Interviewer: The target is the dimerisation/phosphoacceptor domain-containing protein of a signal transduction histidine kinase from Alteromonadaceae: MTDEKLAVIAKWVHDARKPLNRISMQAELVKMALNGDIPVEKAQEALDKIIVSTKDCSHALTEMMDELASGTAE

The starting binder is a nanobody: QVQLVETGGGLVQPGGSLRLSCAASGFTIEDNLNGWARQVPGKGLEWVSYIDLDGDTWYQDSVKGRFTISRDNAKSTVYLQMNSLKPEDTAVYYCATLVWSDEAGRYVPSWGQGTQVTVSS

Backbone model:
């Protein structure tokens, strides 16, 4: 695999990981709320943000496919 | 290697103010959940406040309206402004952030060394 192809793959992985990291952090807030460390209302807010983050991940993947389809990567 | 260093603690009279600072390195603070917890003498550790990736904040009821969490991303620093301090606010205050742990397969808290806040006449 060439260095140029690795750089493209690395960017794609990075852009998809941002919303995944948000999901993981918001899931830890849900666990804290279930433990009674923070109010249960924060679990609902965190779940809502998780749902938004899944949509962001889907969008990021679509943008990567569009860039690859329209690019002239060698 | 996440590093968190708290400063700004001290002795203050009831009704006074302090601003705690948490200098962070080894990660990007705006990409992480950051917060403050405190250890009250003779009691367990309790969360005081956090600020998430979107800038949304939470405060425990006993400090709401008196404490304000903020961050300065350019300085990699998280702040806790504490106003109208009461004797029950006396504690060691710890800066905390959630960091990814490959070993645990999840985000886990990372803590600073703590700074003492004493509210007394």
């Amino acid at each position: 695999m060439t260095d140029e192809k690795l750089a493209v793959i690395a960017k794609w992985v990075h852009d998809a990981r941002k919303p995944l990291n948000r999901i993981s952090m918001q899931a830890e807030l849900v666990k804290m709320a279930l433990n009674g460390d923070i109010p249960v209302e924060k679990a609902q807010e965190a779940l809502d943000k998780i749902i938004v983050s899944t949509k962001d991940c889907s969008h990021a993947l679509t943008e990567m496919m569009d860039e690859l389809a329209s690019g002239t990567a060698e | 290697q996440v590093q968190l260093v708290e400063t700004g603690g001290g002795l203050v009279q009831p009704g006074g103010s302090l601003r705690l600072s948490c200098a962070a390195s080894g990660f990007t603070i705006e990409d992480n959940l950051n917060g403050w917890a405190r250890q009250v003498p003779g009691k367990g550790l309790e969360w005081v406040s956090y600020i998430d990736l979107d800038g949304d904040t939470w405060y425990q009821d006993s400090v709401k309206g008196r404490f304000t969490i903020s961050r300065d991303n350019a300085k990699s620093t998280v702040y806790l402004q504490m106003n109208s301090l009461k004797p029950e606010d006396t504690a060691v205050y710890y800066c905390a952030t959630l960091v990814w742990s490959d070993e645990a397969g999840r985000y886990v808290p990372s803590w600073g060394q703590g700074t003492q806040v004493t509210v007394s006449s």

Numbering runs sequentially along each chain, without an antibody scheme. Where does the nanobody sit?

Designer: On a mostly helical surface. The target's Met25, Leu29, Met32 and loop residue Ile38 offer hydrophobic contacts. Its Arg22 and Lys49 face the binder's CDR2, while Asn21, Ser24 and Glu28 face CDR3. All structures and binding effects here are computed, not measured.

Interviewer: In the binder's CDR2, Leu53 rests against the target's Arg22 and Met25, and Asp56 forms a salt bridge with Lys49. How would you characterise the impact of L53E+D56Y on the bound state?

Designer: It is predicted to be destabilised, and no reliable pose emerges. Losing the salt bridge may matter, but the two substitutions cannot be separated here. The starting sequence remains the working design.

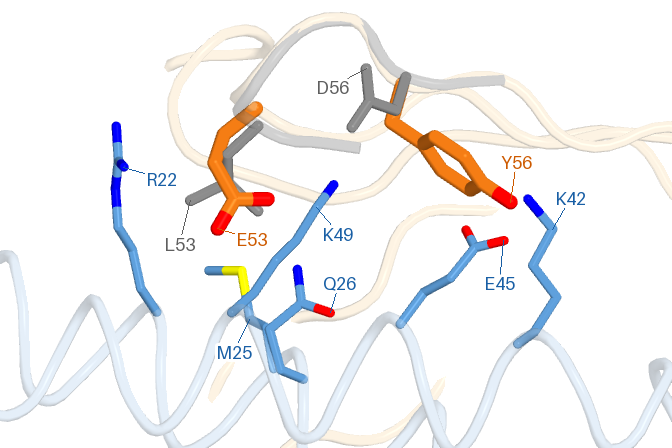
L53E+D56Y laid onto the earlier pose near Arg22, Met25 and Lys49, with old side chains gray, new ones orange and target residues blue. Here and below, any dashes link polar atoms that lie close in one sampled model; the text follows the consensus of the predictions, so the two can differ.

Interviewer: Asn32 in CDR1 only grazes the target's Met25. Is N32T harmful or helpful?

Designer: Neither, apparently, in the prediction. Threonine settles against Met25, and the binder's Asp52 gains a hydrogen bond to the target's Gln26, but these seem to add little. Asn32 stays.

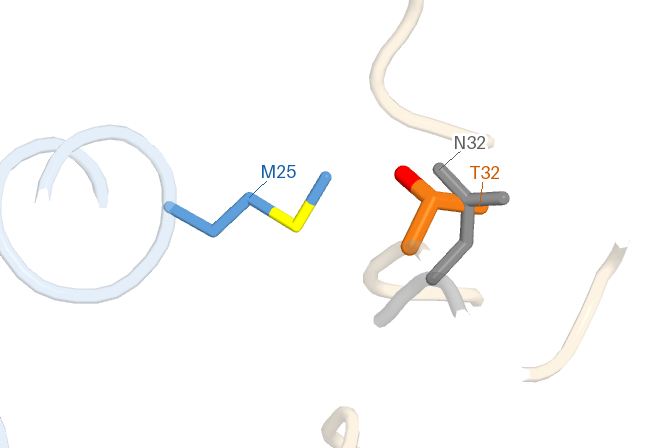
N32T beside the target's Met25.

Interviewer: Leu33, also in CDR1, lies against the target's Leu29. True or false: L33E makes the nanobody a weaker binder.

Designer: True, it is predicted to become weaker, with no dependable pose. A carboxylate is probably costly to bury against a leucine. The variant is dropped.

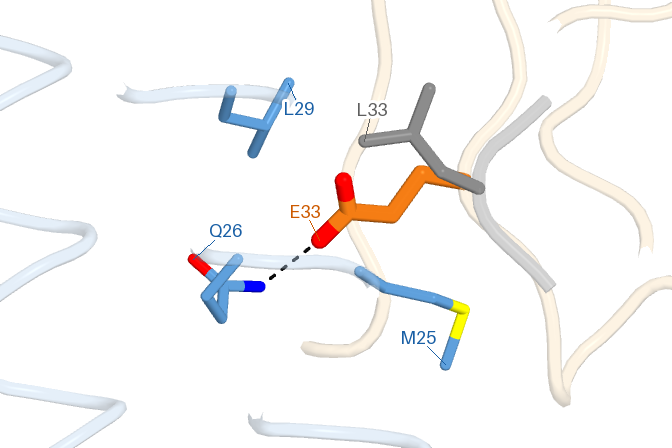
L33E with the target's Met25, Gln26 and Leu29.

Interviewer: Val99 in CDR3 has no lasting contact with the target. What would you expect from V99I?

Designer: Expect stronger binding, probably. Isoleucine makes no lasting contact either, so the interface doesn't explain the gain, though the larger side chain might steady the loop. V99I enters the working design.

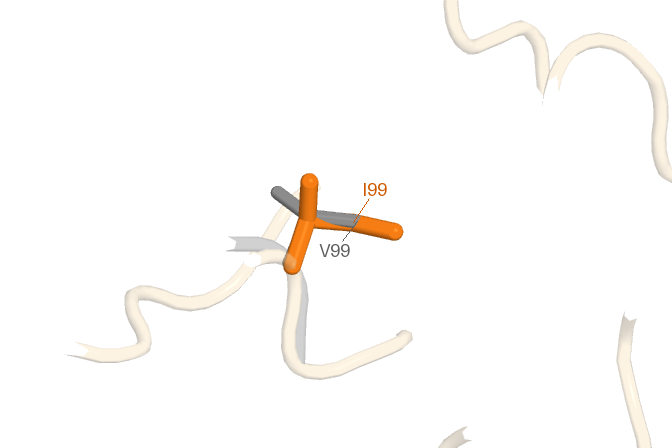
V99I, with no target residue close enough to draw.

Interviewer: Tyr107 in CDR3 now leans on the target's Ser24 and Met25. Determine whether binding rises after Y107H.

Designer: Yes, predicted binding rises sharply. Histidine keeps those contacts, fits against Asn21 and hydrogen-bonds to Ser24. A smaller polar ring seems to suit this partly polar stretch of helix. Y107H is carried forward with V99I.

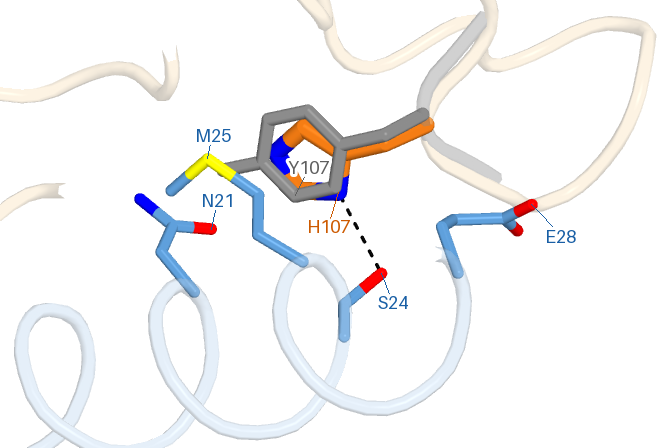
Y107H among the target's Asn21, Ser24, Met25 and Glu28.

Interviewer: Asp54 in CDR2 forms salt bridges with the target's Arg22 and Lys49. What does D54H do to the bound state?

Designer: It is strongly destabilised in the prediction, and no pose can be trusted. Histidine removes the negative charge and puts a bulkier ring between positive side chains, which may be a poor fit. Asp54 stays.

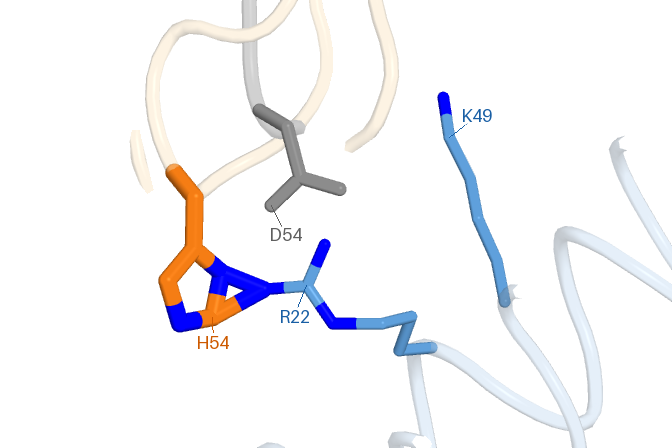
D54H near the target's Arg22 and Lys49.

Interviewer: Back to the binder's Leu33 and its contact with Leu29. Is L33F helpful or harmful?

Designer: Harmful, the prediction suggests. Phenylalanine still meets Leu29, so being hydrophobic is evidently not enough, and leucine's size or shape probably fits better. We keep it.

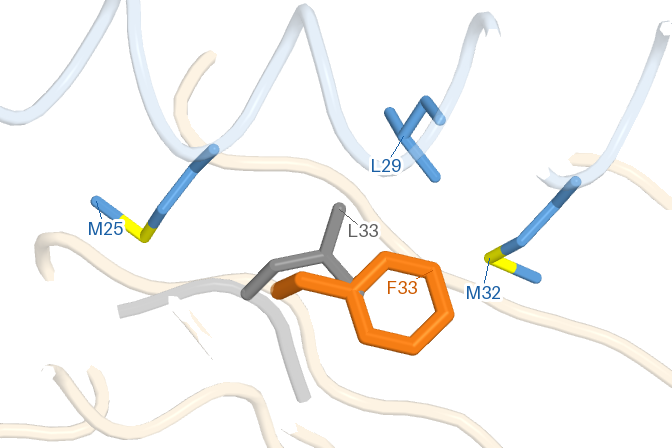
L33F with the target's Met25, Leu29 and Met32.

Interviewer: Leu53 still rests on the target's Arg22 and Met25. True or false: L53E alone weakens binding.

Designer: False; predicted binding barely shifts. Glutamate keeps both contacts and hydrogen-bonds to Gln26, but forms no salt bridge with Arg22. That casts suspicion on D56Y in the earlier pair, although the background has since changed. L53E is not adopted.

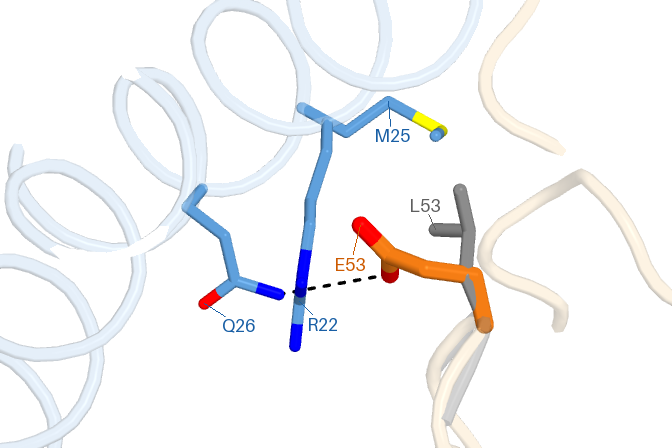
L53E beside the target's Arg22, Met25 and Gln26.

Interviewer: With Asn32 skimming the target's Met25, and Leu53 against Arg22 and Met25, what would you expect from N32H+L53D?

Designer: Stronger binding is likely. Asp53 forms a salt bridge with Arg22 and still touches Met25, while His32 only skims Met25. The binder's Tyr50 loses contact with Ile38, and its Leu98 with Glu28. The new charge pair is a plausible cause, but neither substitution is tested alone. Both join the working design.

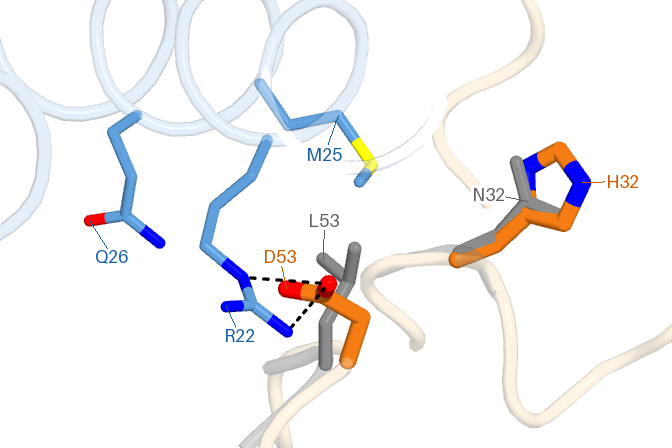
N32H+L53D with the target's Arg22, Met25 and Gln26.

Interviewer: Thr57 in CDR2 just brushes the target's Lys42. Does binding rise after T57S?

Designer: No, it is predicted to stay flat. Serine brushes Lys42 just as lightly, so the missing methyl group presumably contributes little. Thr57 stays.

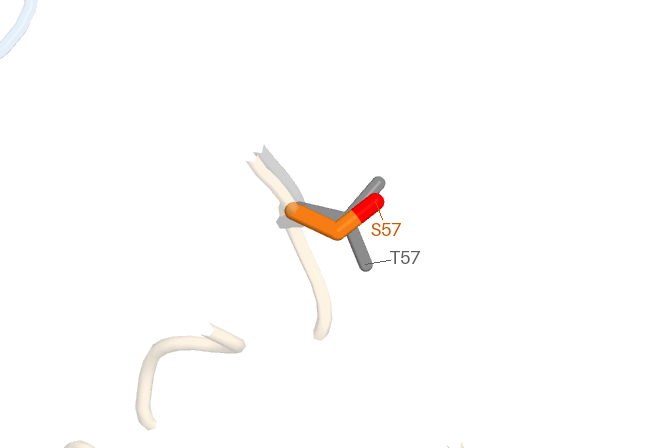
T57S, with no target residue near enough to show.

Interviewer: The binder's Asp53 now pairs with Arg22 and touches Met25. How would you characterise the impact of D53K?

Designer: The modelled bound state is destabilised. Lysine lies against Arg22, positive beside positive, and loses Met25. The binder's Tyr50 and Leu98 regain their earlier contacts, but repulsion in place of a salt bridge probably outweighs that. Asp53 is retained.

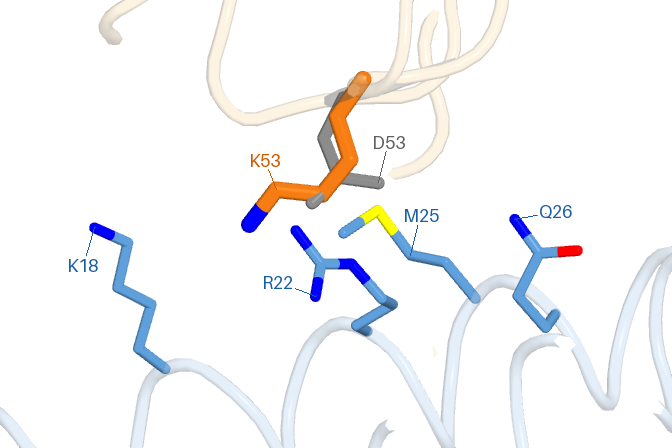
D53K near the target's Lys18, Arg22, Met25 and Gln26.

Interviewer: Next door, Asp52 hydrogen-bonds to the target's Gln26 and forms a salt bridge with Lys49. Is D52K harmful or helpful?

Designer: Apparently harmful to predicted binding. Lysine keeps the Gln26 bond and reaches Leu29, but brings a positive charge close to Lys49, and the binder's Asp53 slips off Met25. Charge reversal again looks like the problem, so Asp52 stays.

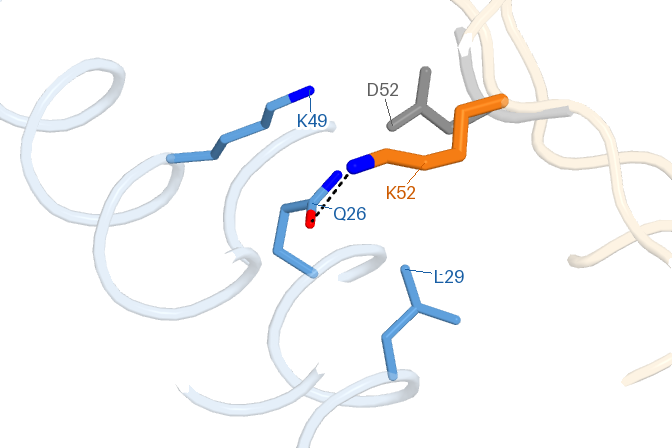
D52K with the target's Gln26, Leu29 and Lys49.

Interviewer: Asp54 now pairs with the target's Lys49, and Leu98 in CDR3 rests on Met25. True or false: D54T+L98F makes a weaker binder.

Designer: False; the computed binding hardly moves. Thr54 lies against Arg22 and Lys49 and hydrogen-bonds to the latter, while Phe98 meets Glu28 instead of Met25. The binder's Tyr50 also regains Ile38, and its Asp53 bonds to Gln26. A small polar residue may substitute at 54 where histidine cannot, or these gains may mask a loss. The working design is unchanged.

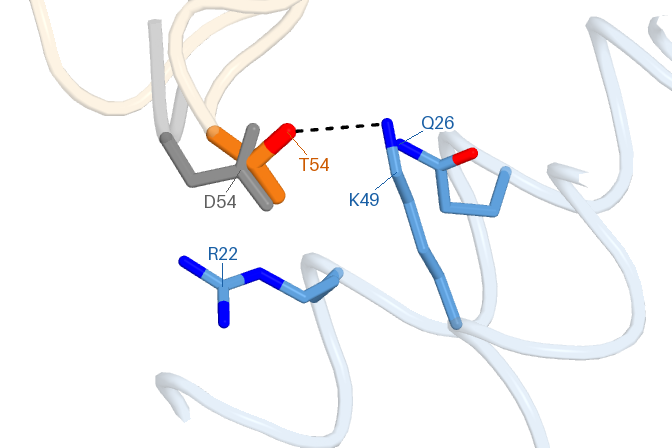
D54T near the target's Arg22, Gln26 and Lys49.

Interviewer: Asp31 in CDR1 scarcely reaches the target's Met25, and Asp56 forms a salt bridge with Lys49. What would you expect from D31L+D56H?

Designer: Expect weaker binding, most likely. Leu31 gets no better hold on Met25. His56 touches and hydrogen-bonds to Lys49, but the salt bridge goes, as does the bond from the binder's Asp52 to Gln26. The lost charge at 56 is a reasonable suspect, though it isn't isolated. Neither substitution is kept.

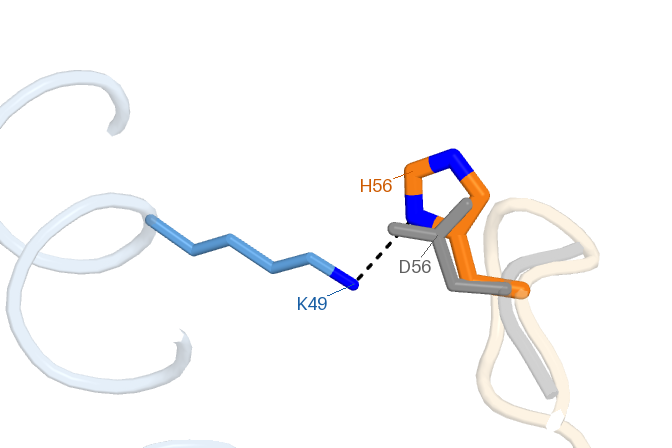
D56H beside the target's Lys49.

Interviewer: Leu33 still sits against the target's Leu29. Determine whether binding rises after L33Y.

Designer: No, predicted binding falls steeply. Tyrosine touches Met25, Gln26 and Leu29 and hydrogen-bonds to Gln26. Yet in the binder's CDR2, Asp52 loses Gln26, Asp53 loses Met25 and Asp54 loses Lys49. The ring seems to make its contacts at the expense of that loop. Leu33 stays.

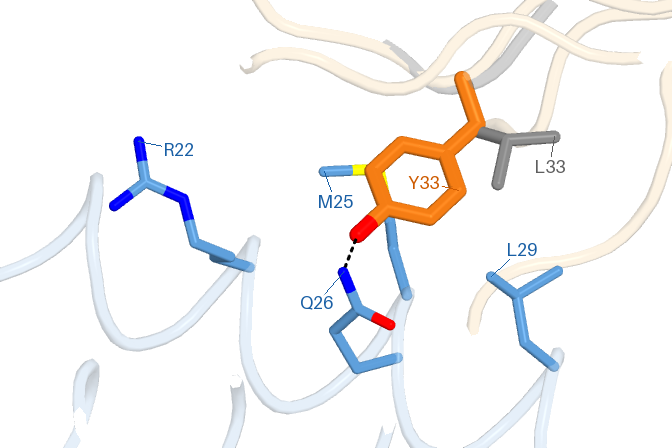
L33Y among the target's Arg22, Met25, Gln26 and Leu29.

Interviewer: Arg106 in CDR3 forms a salt bridge with the target's Glu28 but lies near the like-charged Lys31. How does R106F affect the bound state?

Designer: It is predicted to be greatly destabilised. Phenylalanine makes only glancing contact with Ser24, Glu28 and Lys31. The binder's His107 gains a backbone hydrogen bond to Ser24, while its Asp52 loses Gln26. The salt bridge is probably worth much more than relief from Lys31, and Arg106 is kept.

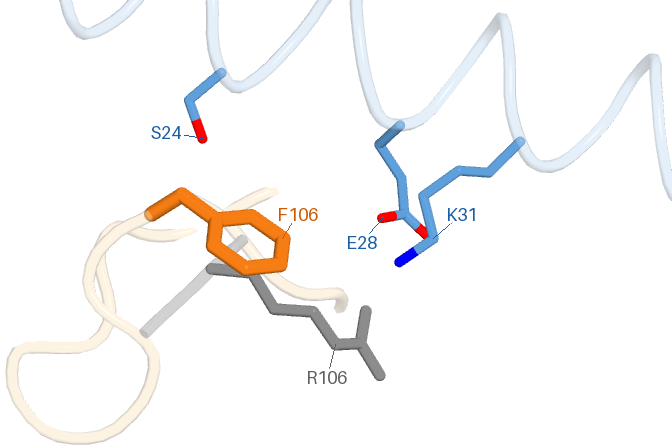
R106F with the target's Ser24, Glu28 and Lys31.

Interviewer: Also in CDR3, Trp100 grazes the target's Ser24, while His107 hydrogen-bonds to Ser24 and rests on Asn21 and Met25. Is W100N+H107K harmful or helpful?

Designer: Very harmful, by the prediction. Asn100 has no lasting contact. Lys107 hydrogen-bonds to Asn21 and lies along Ser24, Met25 and Glu28, while the binder's Arg106 loses its salt bridge and Leu98 leaves Met25. Lysine may compete for Glu28, or the loop may need tryptophan's support. The variant is set aside.

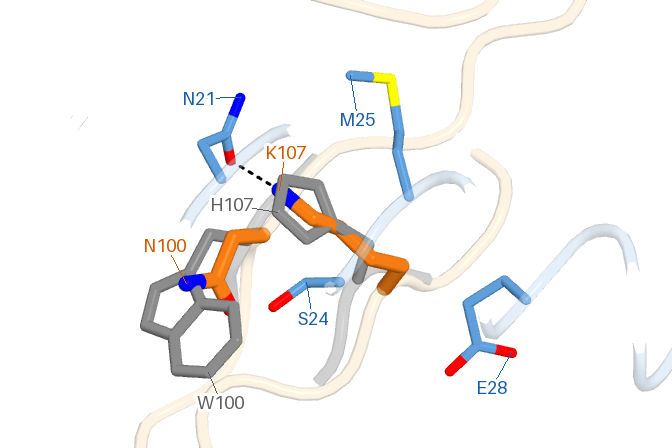
W100N+H107K near the target's Asn21, Ser24, Met25 and Glu28.

Interviewer: Which design comes out best overall?

Designer: The one carrying N32H+L53D+V99I+Y107H: QVQLVETGGGLVQPGGSLRLSCAASGFTIEDHLNGWARQVPGKGLEWVSYIDDDGDTWYQDSVKGRFTISRDNAKSTVYLQMNSLKPEDTAVYYCATLIWSDEAGRHVPSWGQGTQVTVSS

It is predicted to bind far better than the start, with moderate confidence in the modelled interface.

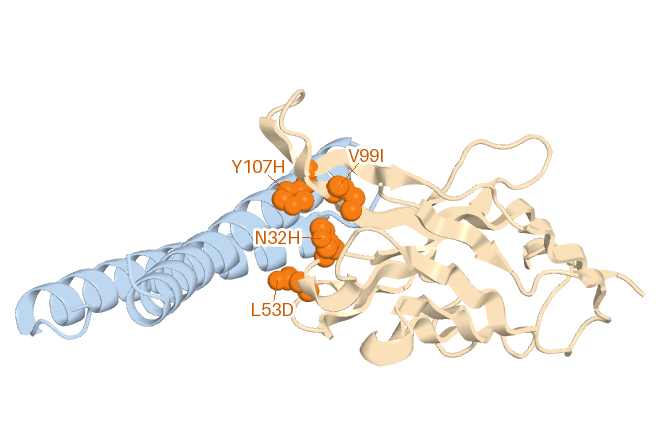
The whole final complex, target pale blue and binder pale orange, with side chains that differ from the start as orange spheres.

Interviewer: So what does this target want from a binder?

Designer: The predictions favour an acidic CDR2, with aspartates at 52, 54 and 56 facing the target's Lys49, and at 53 facing Arg22. In CDR3 they favour arginine at 106 for Glu28, histidine at 107 for Asn21, Ser24 and Met25, and isoleucine at 99, away from the target.

Leucine at 33 is preferred against Leu29. The binder's Trp47 on Met32, Tyr50 on Leu29, Trp58 by the Ile38 loop and Leu98 on Met25 complete the modelled hydrophobic contacts, though none is varied alone.

The predictions argue against lysine at 52 or 53, histidine at 54, glutamate or an aromatic ring at 33, and phenylalanine at 106. Rings at 56 and lysine at 107 also look unfavourable, but appear only in paired substitutions. Extra contacts seem to be a poor trade when they disturb the salt bridges.